# Shaping a minibinder against a GreA/GreB elongation factor

The starting design is a 66-residue minibinder that rests its second and third helices against a GreA/GreB family elongation factor from Chitinophaga. All structures and binding outcomes here come from computation, and none has been measured.

Target sequence: MNITQKSQPIIHQDDHAIILTYLGTEATDPLKTKLEQAKIVPQDEFPRDVVRLHSRVVVRDKMARMNFTYHMALPGSNQSVVAPIGMAILGLQKGEEVRLQERNGKKYYIVMEVSNPTS

Starting design: SLKERNLKLLDKIEERVKKLKNEEQRRMYLNFVERVRKQIDKMSEHRFEAVYGAVKFDVDFIERQQ

Co-folded model of the target and the binder:
Amino acid sequence: MNITQKSQPIIHQDDHAIILTYLGTEATDPLKTKLEQAKIVPQDEFPRDVVRLHSRVVVRDKMARMNFTYHMALPGSNQSVVAPIGMAILGLQKGEEVRLQERNGKKYYIVMEVSNPTS
Amino acid sequence: SLKERNLKLLDKIEERVKKLKNEEQRRMYLNFVERVRKQIDKMSEHRFEAVYGAVKFDVDFIERQQ
């Protein structure tokens, strides 16, 4: 599975800690790769319109031309950050697009709206 | 001690997780609590607070839906 986006992901430092706790030390996981490439920022620098854990996100599937709501949950729910969609949109700003390449095909998502719990 | 306090917090949230109605959610959050417990000696206080807070937030939300 391959995740391609144009901008550097912005990841909240608390989310970074939480996801590392889940992944541990063992995985060459697309999510771990995203964390390694990301700008890790504290709360006071974290933009309000960037997808993080517990964000409620309106996502557009470009190929299906449909919007859906995605709740960025901890690993352990069916809308978790470790699901393919969750991994793809984590750290994206409103308006940003991501391509998710899997063995069976490509998916293209746009982040349409982001609602974060502290705002 | 701080470790004892944090272990008690994990015990309390684990008991709430055991009562969740959805079996898949229950299993997944129990596994996550156990990952935290196994790492507690290597975990800074700030890291523990972030992780515990995130679990508590999800559990609070799920309980309101039940």
């Amino acid at each position: 599975m391959n995740i391609t986006q144009k901008s550097q992901p912005i990841i909240h430092q608390d989310d970074h800690a939480i996801i590392l706790t889940y992944l541990g030390t063992e995985a060459t996981d697309p999510l771990k790769t995203k964390l390694e490439q990301a700008k890790i920022v504290p709360q006071d620098e974290f933009p309000r319109d960037v997808v993080r854990l517990h964000s409620r996100v309106v996502v557009r599937d470009k190929m299906a031309r449909m919007n859906f709501t995605y709740h960025m949950a901890l690993p352990g729910s069916n809308q978790s950050v470790v699901a393919p969609i969750g991994m793809a949109i984590l750290g994206l700003q409103k308006g940003e697009e991501v391509r998710l390449q899997e063995r069976n095909g490509k998916k293209y998502y746009i982040v349409m709206e982001v609602s974060n719990p502290t705002s | 001690s701080l470790k004892e306090r944090n272990l008690k917090l994990l015990d309390k949230i684990e008991e709430r997780v055991k009562k969740l109605k959805n079996e898949e959610q229950r299993r997944m959050y129990l596994n996550f609590v156990e990952r935290v417990r196994k790492q507690i000696d290597k975990m800074s206080e700030h890291r523990f607070e972030a992780v515990y807070g995130a679990v508590k937030f999800d559990v609070d939300f799920i309980e309101r839906q039940q």

On binder helix 2, M28 and Y29 meet a target loop at G76 and L74, while F32, R35 and Q39 lie along a target helix at Y22 and T21. Binder helix 3 covers target D14, A17, I18, T21 and L74, and its F57 and D58 reach target H54.

Each variant is made from the baseline, the best design so far, and compared with it. Substitutions carry forward only when the variant becomes the new baseline.

## The binder's two contact helices

Problem 1. This variant combines R35I, V55E and F61L. Binder R35 lies against target Y22 and hydrogen-bonds to its backbone, V55 touches target L74, and F61 has no consistent partner. Which direction does predicted affinity move?

Solution. Downward, and the binder cannot be placed reliably. Isoleucine cannot make arginine's side-chain hydrogen bond, and glutamate brings a charge beside a leucine. Either could be responsible.

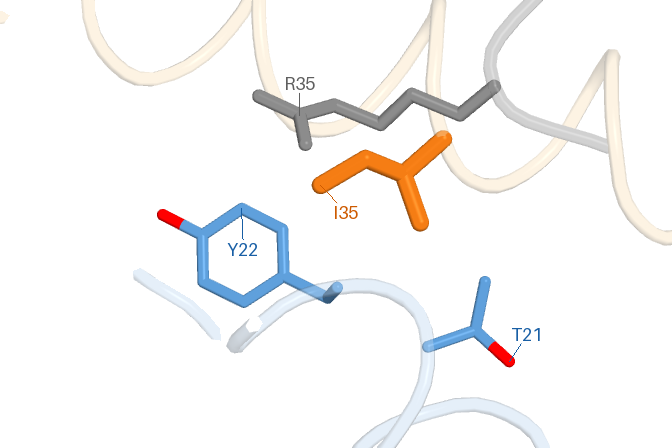
R35I near target T21 and Y22, with the old side chain gray, the new one orange and target residues blue. Only one of the repeated predictions is pictured each time, with dashes for its possible hydrogen bonds; some don't hold up in repeat predictions, and the text doesn't count them.

Problem 2. Binder V55 touches target L74, while V33 and F61 make no lasting contact. Is the variant with V33I, V55I and F61R worth pursuing for binding?

Solution. Yes, it is predicted to bind better and becomes the baseline. I55 only grazes target L74, and neither I33 nor R61 finds a steady partner, so the contacts do not explain the gain.

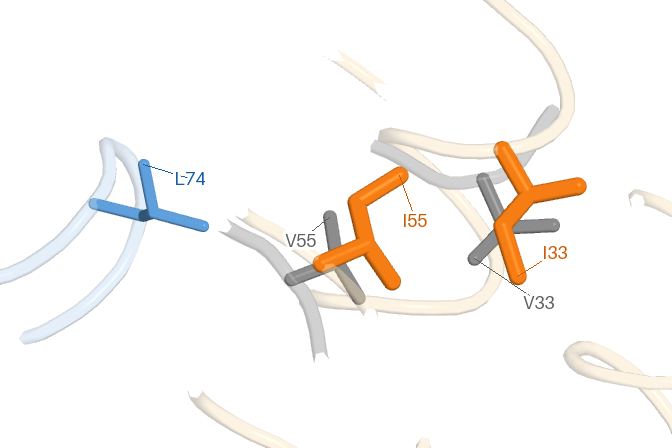
V55I and V33I, shown with target L74.

Problem 3. Binder V36 brushes target T21, and F57 rests on target H54. Would V36A with F57P be a step backward?

Solution. No, the prediction is more like standing still, and the baseline stays. A36 still brushes target T21, but P57 loses contact. Binder V51, A54 and D58 also lose interactions with target I18, L74 and H54, respectively. Why these losses and a proline in a helix cost so little is unclear.

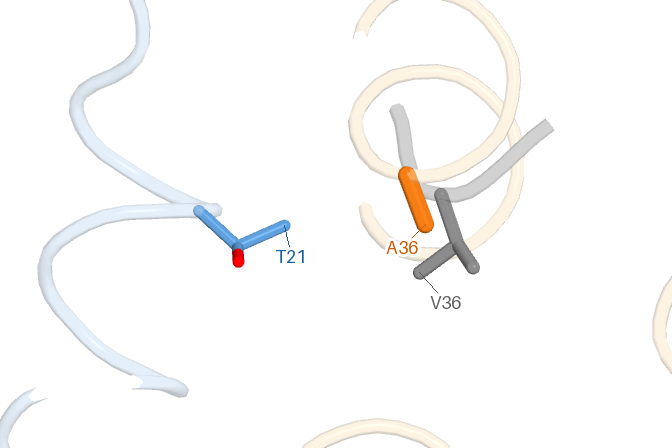
V36A beside target T21.

Problem 4. Binder M28 lies over target P75 and G76. Is the M28T variant worse at binding than the baseline?

Solution. Yes, it is predicted to be worse. T28 keeps target G76 but loses P75, although binder Y29 gains contact with target L74. Short, branched threonine probably covers less of this loop than methionine does.

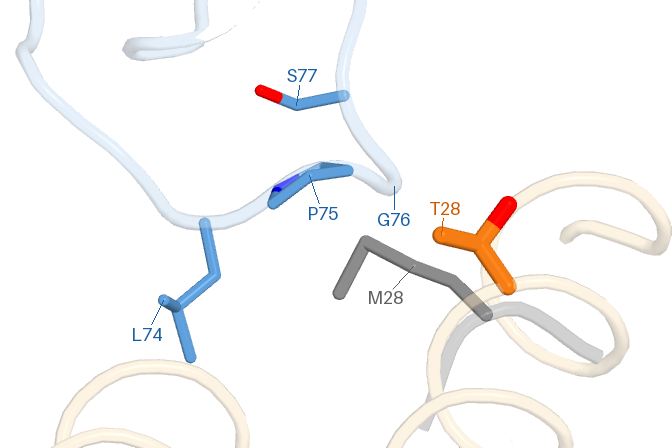
M28T beside target L74, P75, G76 and S77.

Problem 5. Binder R35 hydrogen-bonds to the backbone of target Y22, and V51 sits against target I18 and T21. Binder D58 hydrogen-bonds to target H54 and touches L74. Do R35L, V51T and D58T together compromise recognition?

Solution. Yes, predicted recognition is severely compromised, with no dependable binding arrangement. Replacing two hydrogen-bonding residues while making a nonpolar contact more polar may be too much, but the effects cannot be separated.

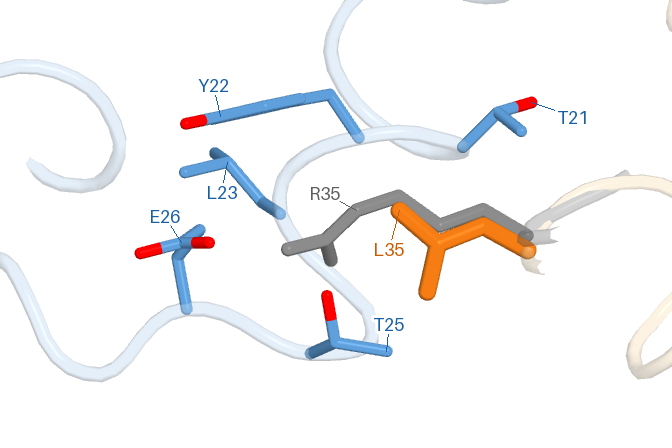
R35L near target T21, Y22 and their neighbours.

Problem 6. This variant carries R35L, A50H and F57S. In the baseline, these positions meet target Y22, D14 and H54, respectively. Which way does computed affinity move?

Solution. Sharply downward, and no trustworthy complex emerges. Losing the hydrogen bond from binder R35 is again a suspect, and histidine may crowd the space that alanine occupies. Position 57 seems a less likely cause, since it tolerates proline.

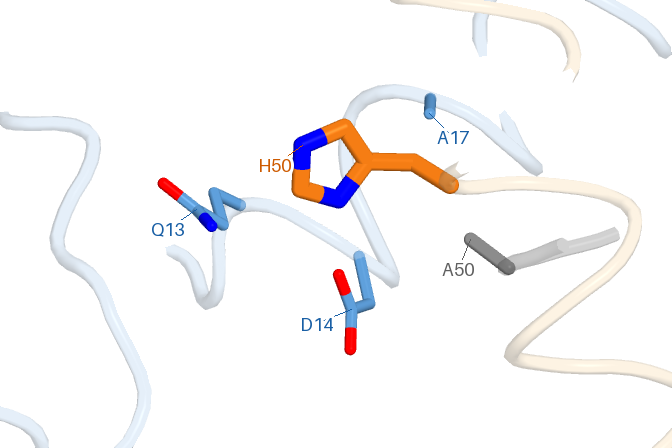
A50H beside target Q13, D14 and A17.

## Between target I18, Y22 and the L74 loop

Problem 7. Binder F32 leans on target Y22, and F57 on target H54. Binder R47 touches target A17 and hydrogen-bonds to T21. Is the variant with F32W, R47K and F57I worth pursuing?

Solution. Not for binding, which is predicted to be about unchanged. W32 spreads across target I18, T21, Y22 and P75, hydrogen-bonding to the P75 backbone. However, K47 only touches target T21, and I57 has no regular partner. Gains and losses may cancel.

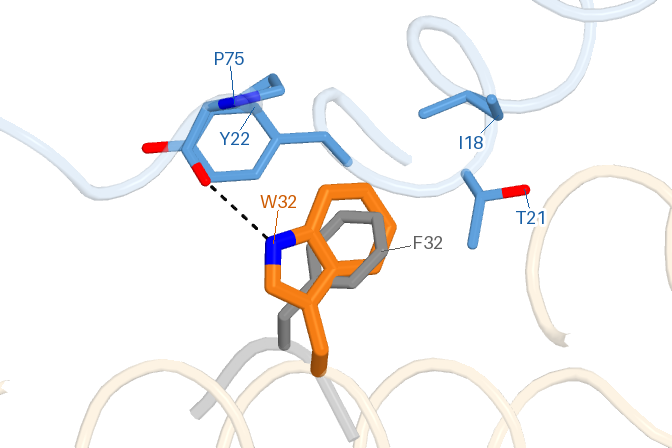
F32W among target I18, T21, Y22 and P75.

Problem 8. The baseline still has F32 against target Y22. Would F32Q alone be a step backward?

Solution. Yes, predicted binding worsens greatly, and the binder's placement becomes uncertain. This single substitution suggests that position 32 needs a hydrophobic side chain. A polar amide is costly to remove from water unless it finds hydrogen-bond partners.

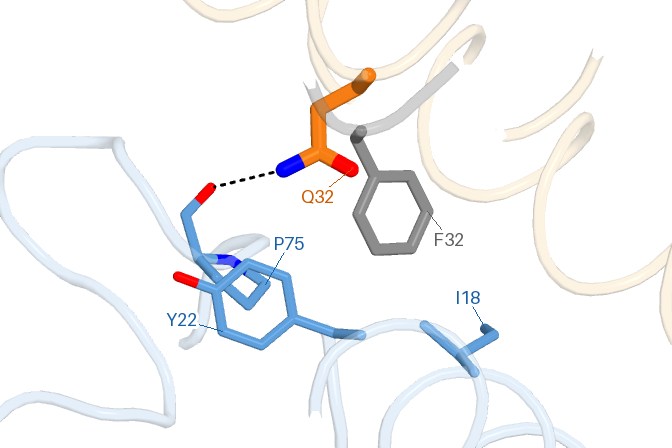
F32Q near target I18, Y22 and P75.

Problem 9. Binder M28 covers target P75 and G76, and F32 meets target Y22. Is the variant with M28Q and F32L worse at binding than the baseline?

Solution. No, it is predicted to be better, and both substitutions carry forward. Q28 hydrogen-bonds to the backbone of target L74 and P75 and touches G76 and S77, while L32 keeps the contact with target Y22. An amide plausibly suits the loop's backbone, and leucine keeps position 32 hydrophobic, though neither is tested alone.

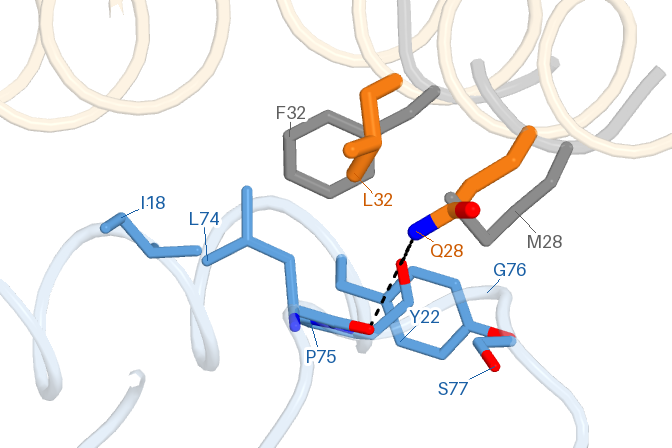
M28Q and F32L with target I18, Y22 and the stretch from L74 to S77.

Problem 10. Binder A54 nestles against target I18 and L74. Does A54D compromise recognition?

Solution. Yes, modelled recognition suffers badly, leaving no reliable pose. Aspartate probably fits poorly because it puts both charge and extra bulk against two hydrophobic side chains.

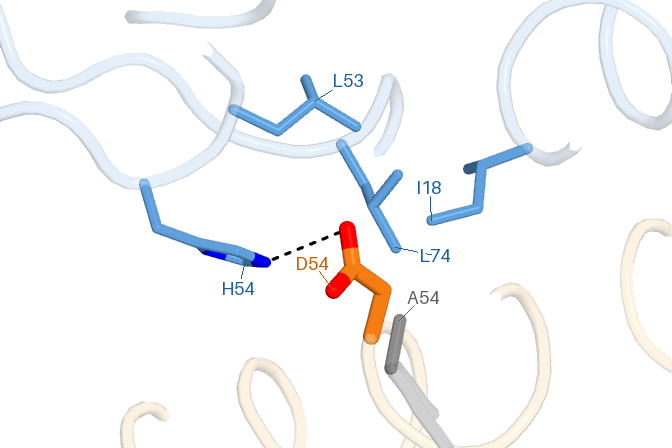
Binder A54D among target I18, L53, H54 and L74.

## Helix 2 near target H54 and L74

Problem 11. Binder Q25 has no consistent contact with the target. Which direction does predicted affinity move with Q25L?

Solution. Strongly upward, giving a new baseline. L25 only skims target H54, but the whole binder shifts. Binder Y29 now rests against target H54 and hydrogen-bonds to it. Binder Q28 settles on target L74, giving up its backbone hydrogen bonds and its G76 contact. The gain may owe more to this reseating than to leucine's own contact.

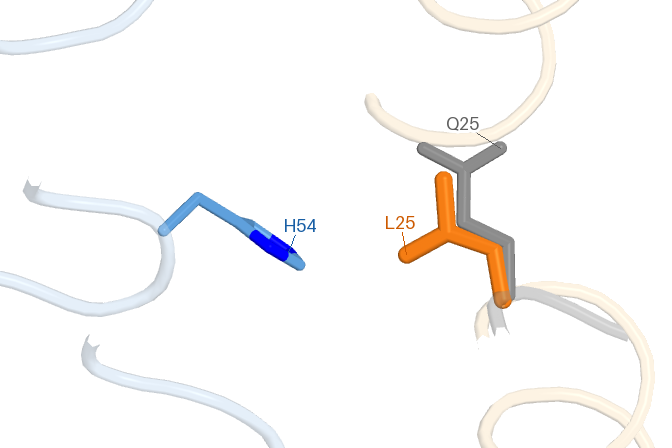
Q25L near target H54, with the old binder laid onto the new pose.

Problem 12. Binder Q28 now lies against target L74. Is the Q28H variant worth pursuing for binding?

Solution. No, it is expected to bind far worse, and its position on the target is unresolved. Together with M28T, this suggests that the loop prefers a long, flexible side chain to a ring or a short branch.

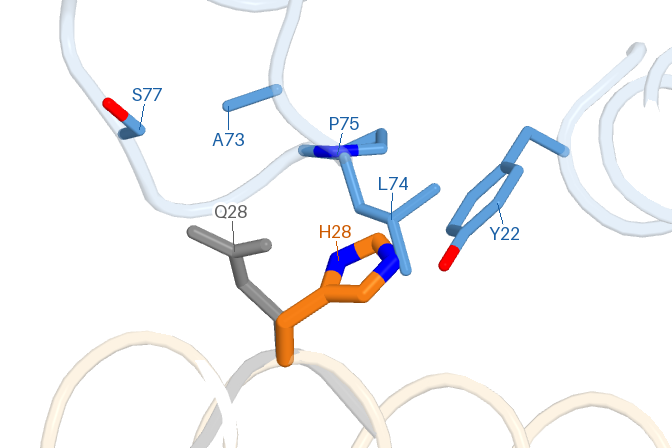
Q28H near target Y22, L74 and P75, with the variant laid onto the earlier design's pose.

Problem 13. Binder Y29 hydrogen-bonds to target H54 and touches both H54 and L74. Binder L25 skims target H54, and D58 brushes target I18 and H54. Would L25W, Y29F and D58G together be a step backward?

Solution. Yes, a large one in predicted binding, with no convincing pose. Phenylalanine lacks tyrosine's hydrogen-bonding hydroxyl, tryptophan adds bulk, and glycine tends to loosen helices. Any of these could contribute.

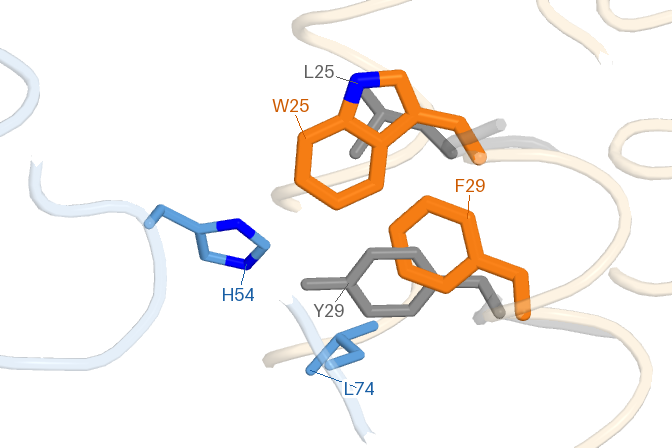
Y29F and L25W with target H54 and L74.

Problem 14. Y29W alone replaces the binder tyrosine that spans target H54 and L74. Is this variant worse at binding than the baseline?

Solution. Yes, it is computed to be much worse. W29 makes only glancing contact with target L74 and loses H54, while binder R61 comes away from target P117. An aromatic ring is apparently not enough, so tyrosine's shape, its hydroxyl or both probably matter.

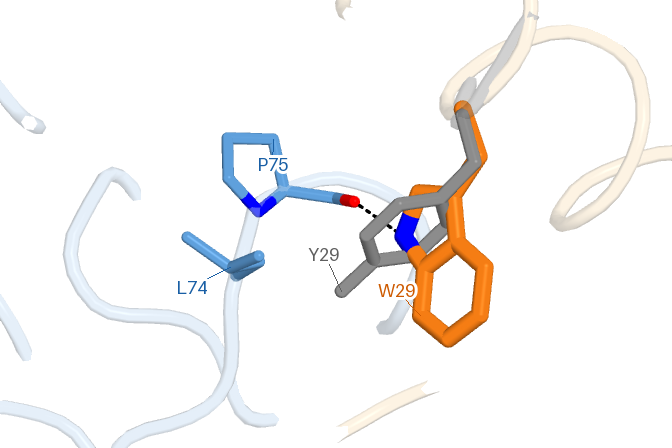
Y29W near target L74 and P75, with the old binder superimposed on the new pose.

Problem 15. Binder Y29 spans target H54 and L74, and D58 lightly touches target I18 and H54. Binder R35 rests on target Y22 and hydrogen-bonds to the T21 backbone. Do Y29I, R35M and D58I compromise recognition?

Solution. Yes, predicted recognition falls steeply. The binder sits differently, with I29 on target T21, I58 on target T21 and Y22, and M35 just reaching target D14. The lost hydrogen bonds may help set its orientation, which hydrophobic contacts specify less precisely.

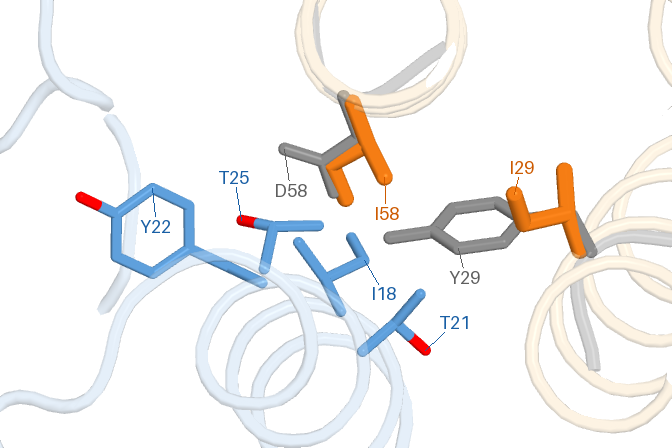
D58I and Y29I near target I18, T21, Y22 and T25, with the old binder laid onto the new pose.

## Along the target helix from D14 to Y22

Problem 16. Binder Q39 touches target T21 and hydrogen-bonds to its backbone. Binder A50 grazes target A17, and V51 sits on target A17 and I18. Which way does modelled affinity move with Q39N, A50I and V51L?

Solution. Far downward, with no dependable placement. Asparagine may be too short for the hydrogen bond, and the two larger side chains may hold the helices apart. This variant cannot distinguish those explanations.

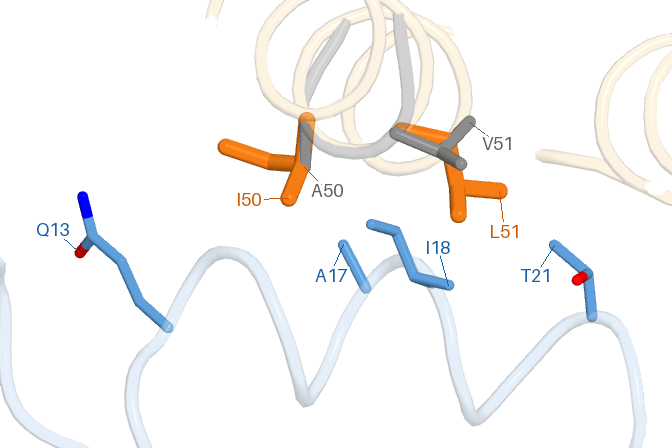
V51L and A50I near target Q13, A17, I18 and T21, with the variant laid onto the earlier design's pose.

Problem 17. Three binder residues make only light contact: R47 with target L20 and T21, F57 with target D14 and S119, and D58 with target I18 and H54. Is the variant with R47K, F57R and D58M worth pursuing?

Solution. Yes, it is predicted to bind better and becomes the baseline. R57 forms a salt bridge with target D14, M58 lies against target H54, and K47 has no steady partner. Binder Q28 regains its hydrogen bond to the backbone of target L74, which binder L32 now touches too. These gains plausibly outweigh binder R61 approaching the like charge of target R52, but no single substitution can take the credit.

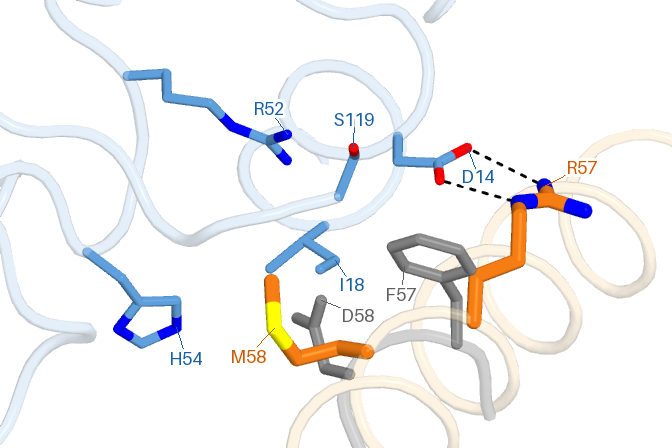
D58M and F57R with target D14, I18, R52, H54 and S119.

Problem 18. Binder L32 contacts target I18, Y22 and L74. Binder R61 lies near target R52, touches P117 and T118, and hydrogen-bonds to the T118 backbone. Would L32F with R61L be a step backward?

Solution. No, predicted binding roughly stands still, so the baseline is kept. F32 adds target T21 to its contacts, while binder V51 loses target I18. L61 still touches target P117 and T118 but sheds both the like-charge encounter and the hydrogen bond, which may be an even trade.

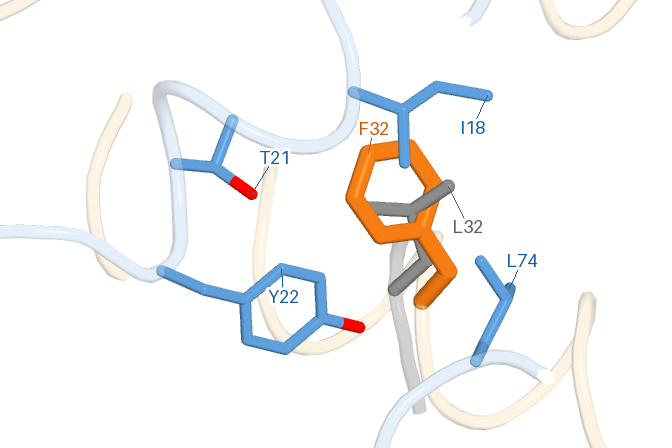
L32F among target I18, T21, Y22 and L74.

## The whole interface

The best design comes from Problem 17. It carries Q25L, M28Q, F32L, V33I, R47K, V55I, F57R, D58M and F61R. It is predicted to bind far better than the starting design, and its interface is modelled with confidence.

Final design: SLKERNLKLLDKIEERVKKLKNEELRRQYLNLIERVRKQIDKMSEHKFEAVYGAIKRMVDRIERQQ

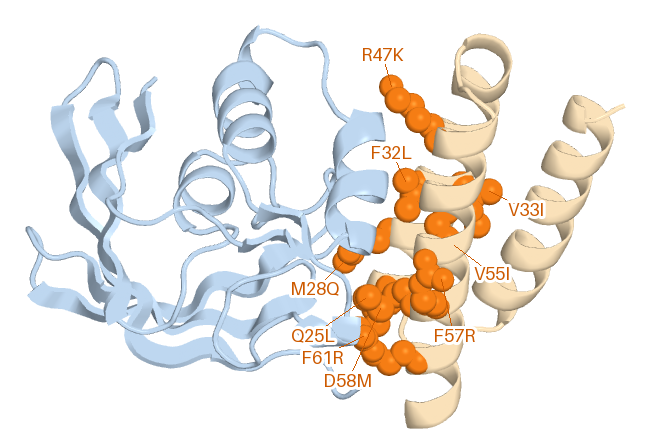
The final complex, with the target pale blue, the binder pale orange and side chains that differ from the start as orange spheres.

On binder helix 2, the predictions favor leucine at 25, flexible glutamine at 28 beside the target's L74 backbone, and tyrosine at 29 to engage target H54. Position 32 needs a hydrophobic side chain against target I18, Y22 and L74, with some freedom in size. Binder R35 and Q39 supply hydrogen bonds to the target's T21 backbone and seem worth keeping, though neither is tested alone.

On helix 3, they favor small nonpolar residues at 50, 51 and 54, facing the target helix around A17 and I18. Arginine at 57 opposite target D14 and methionine at 58 against target H54 are favored as part of a group. Binder R61 and Q65 reach target T118, although position 61 also appears to accept leucine.

The predictions argue most directly against threonine or histidine at 28, tryptophan at 29, glutamine at 32 and aspartate at 54. Combined substitutions also suggest avoiding hydrophobic replacements for R35 and extra bulk at 50 and 51.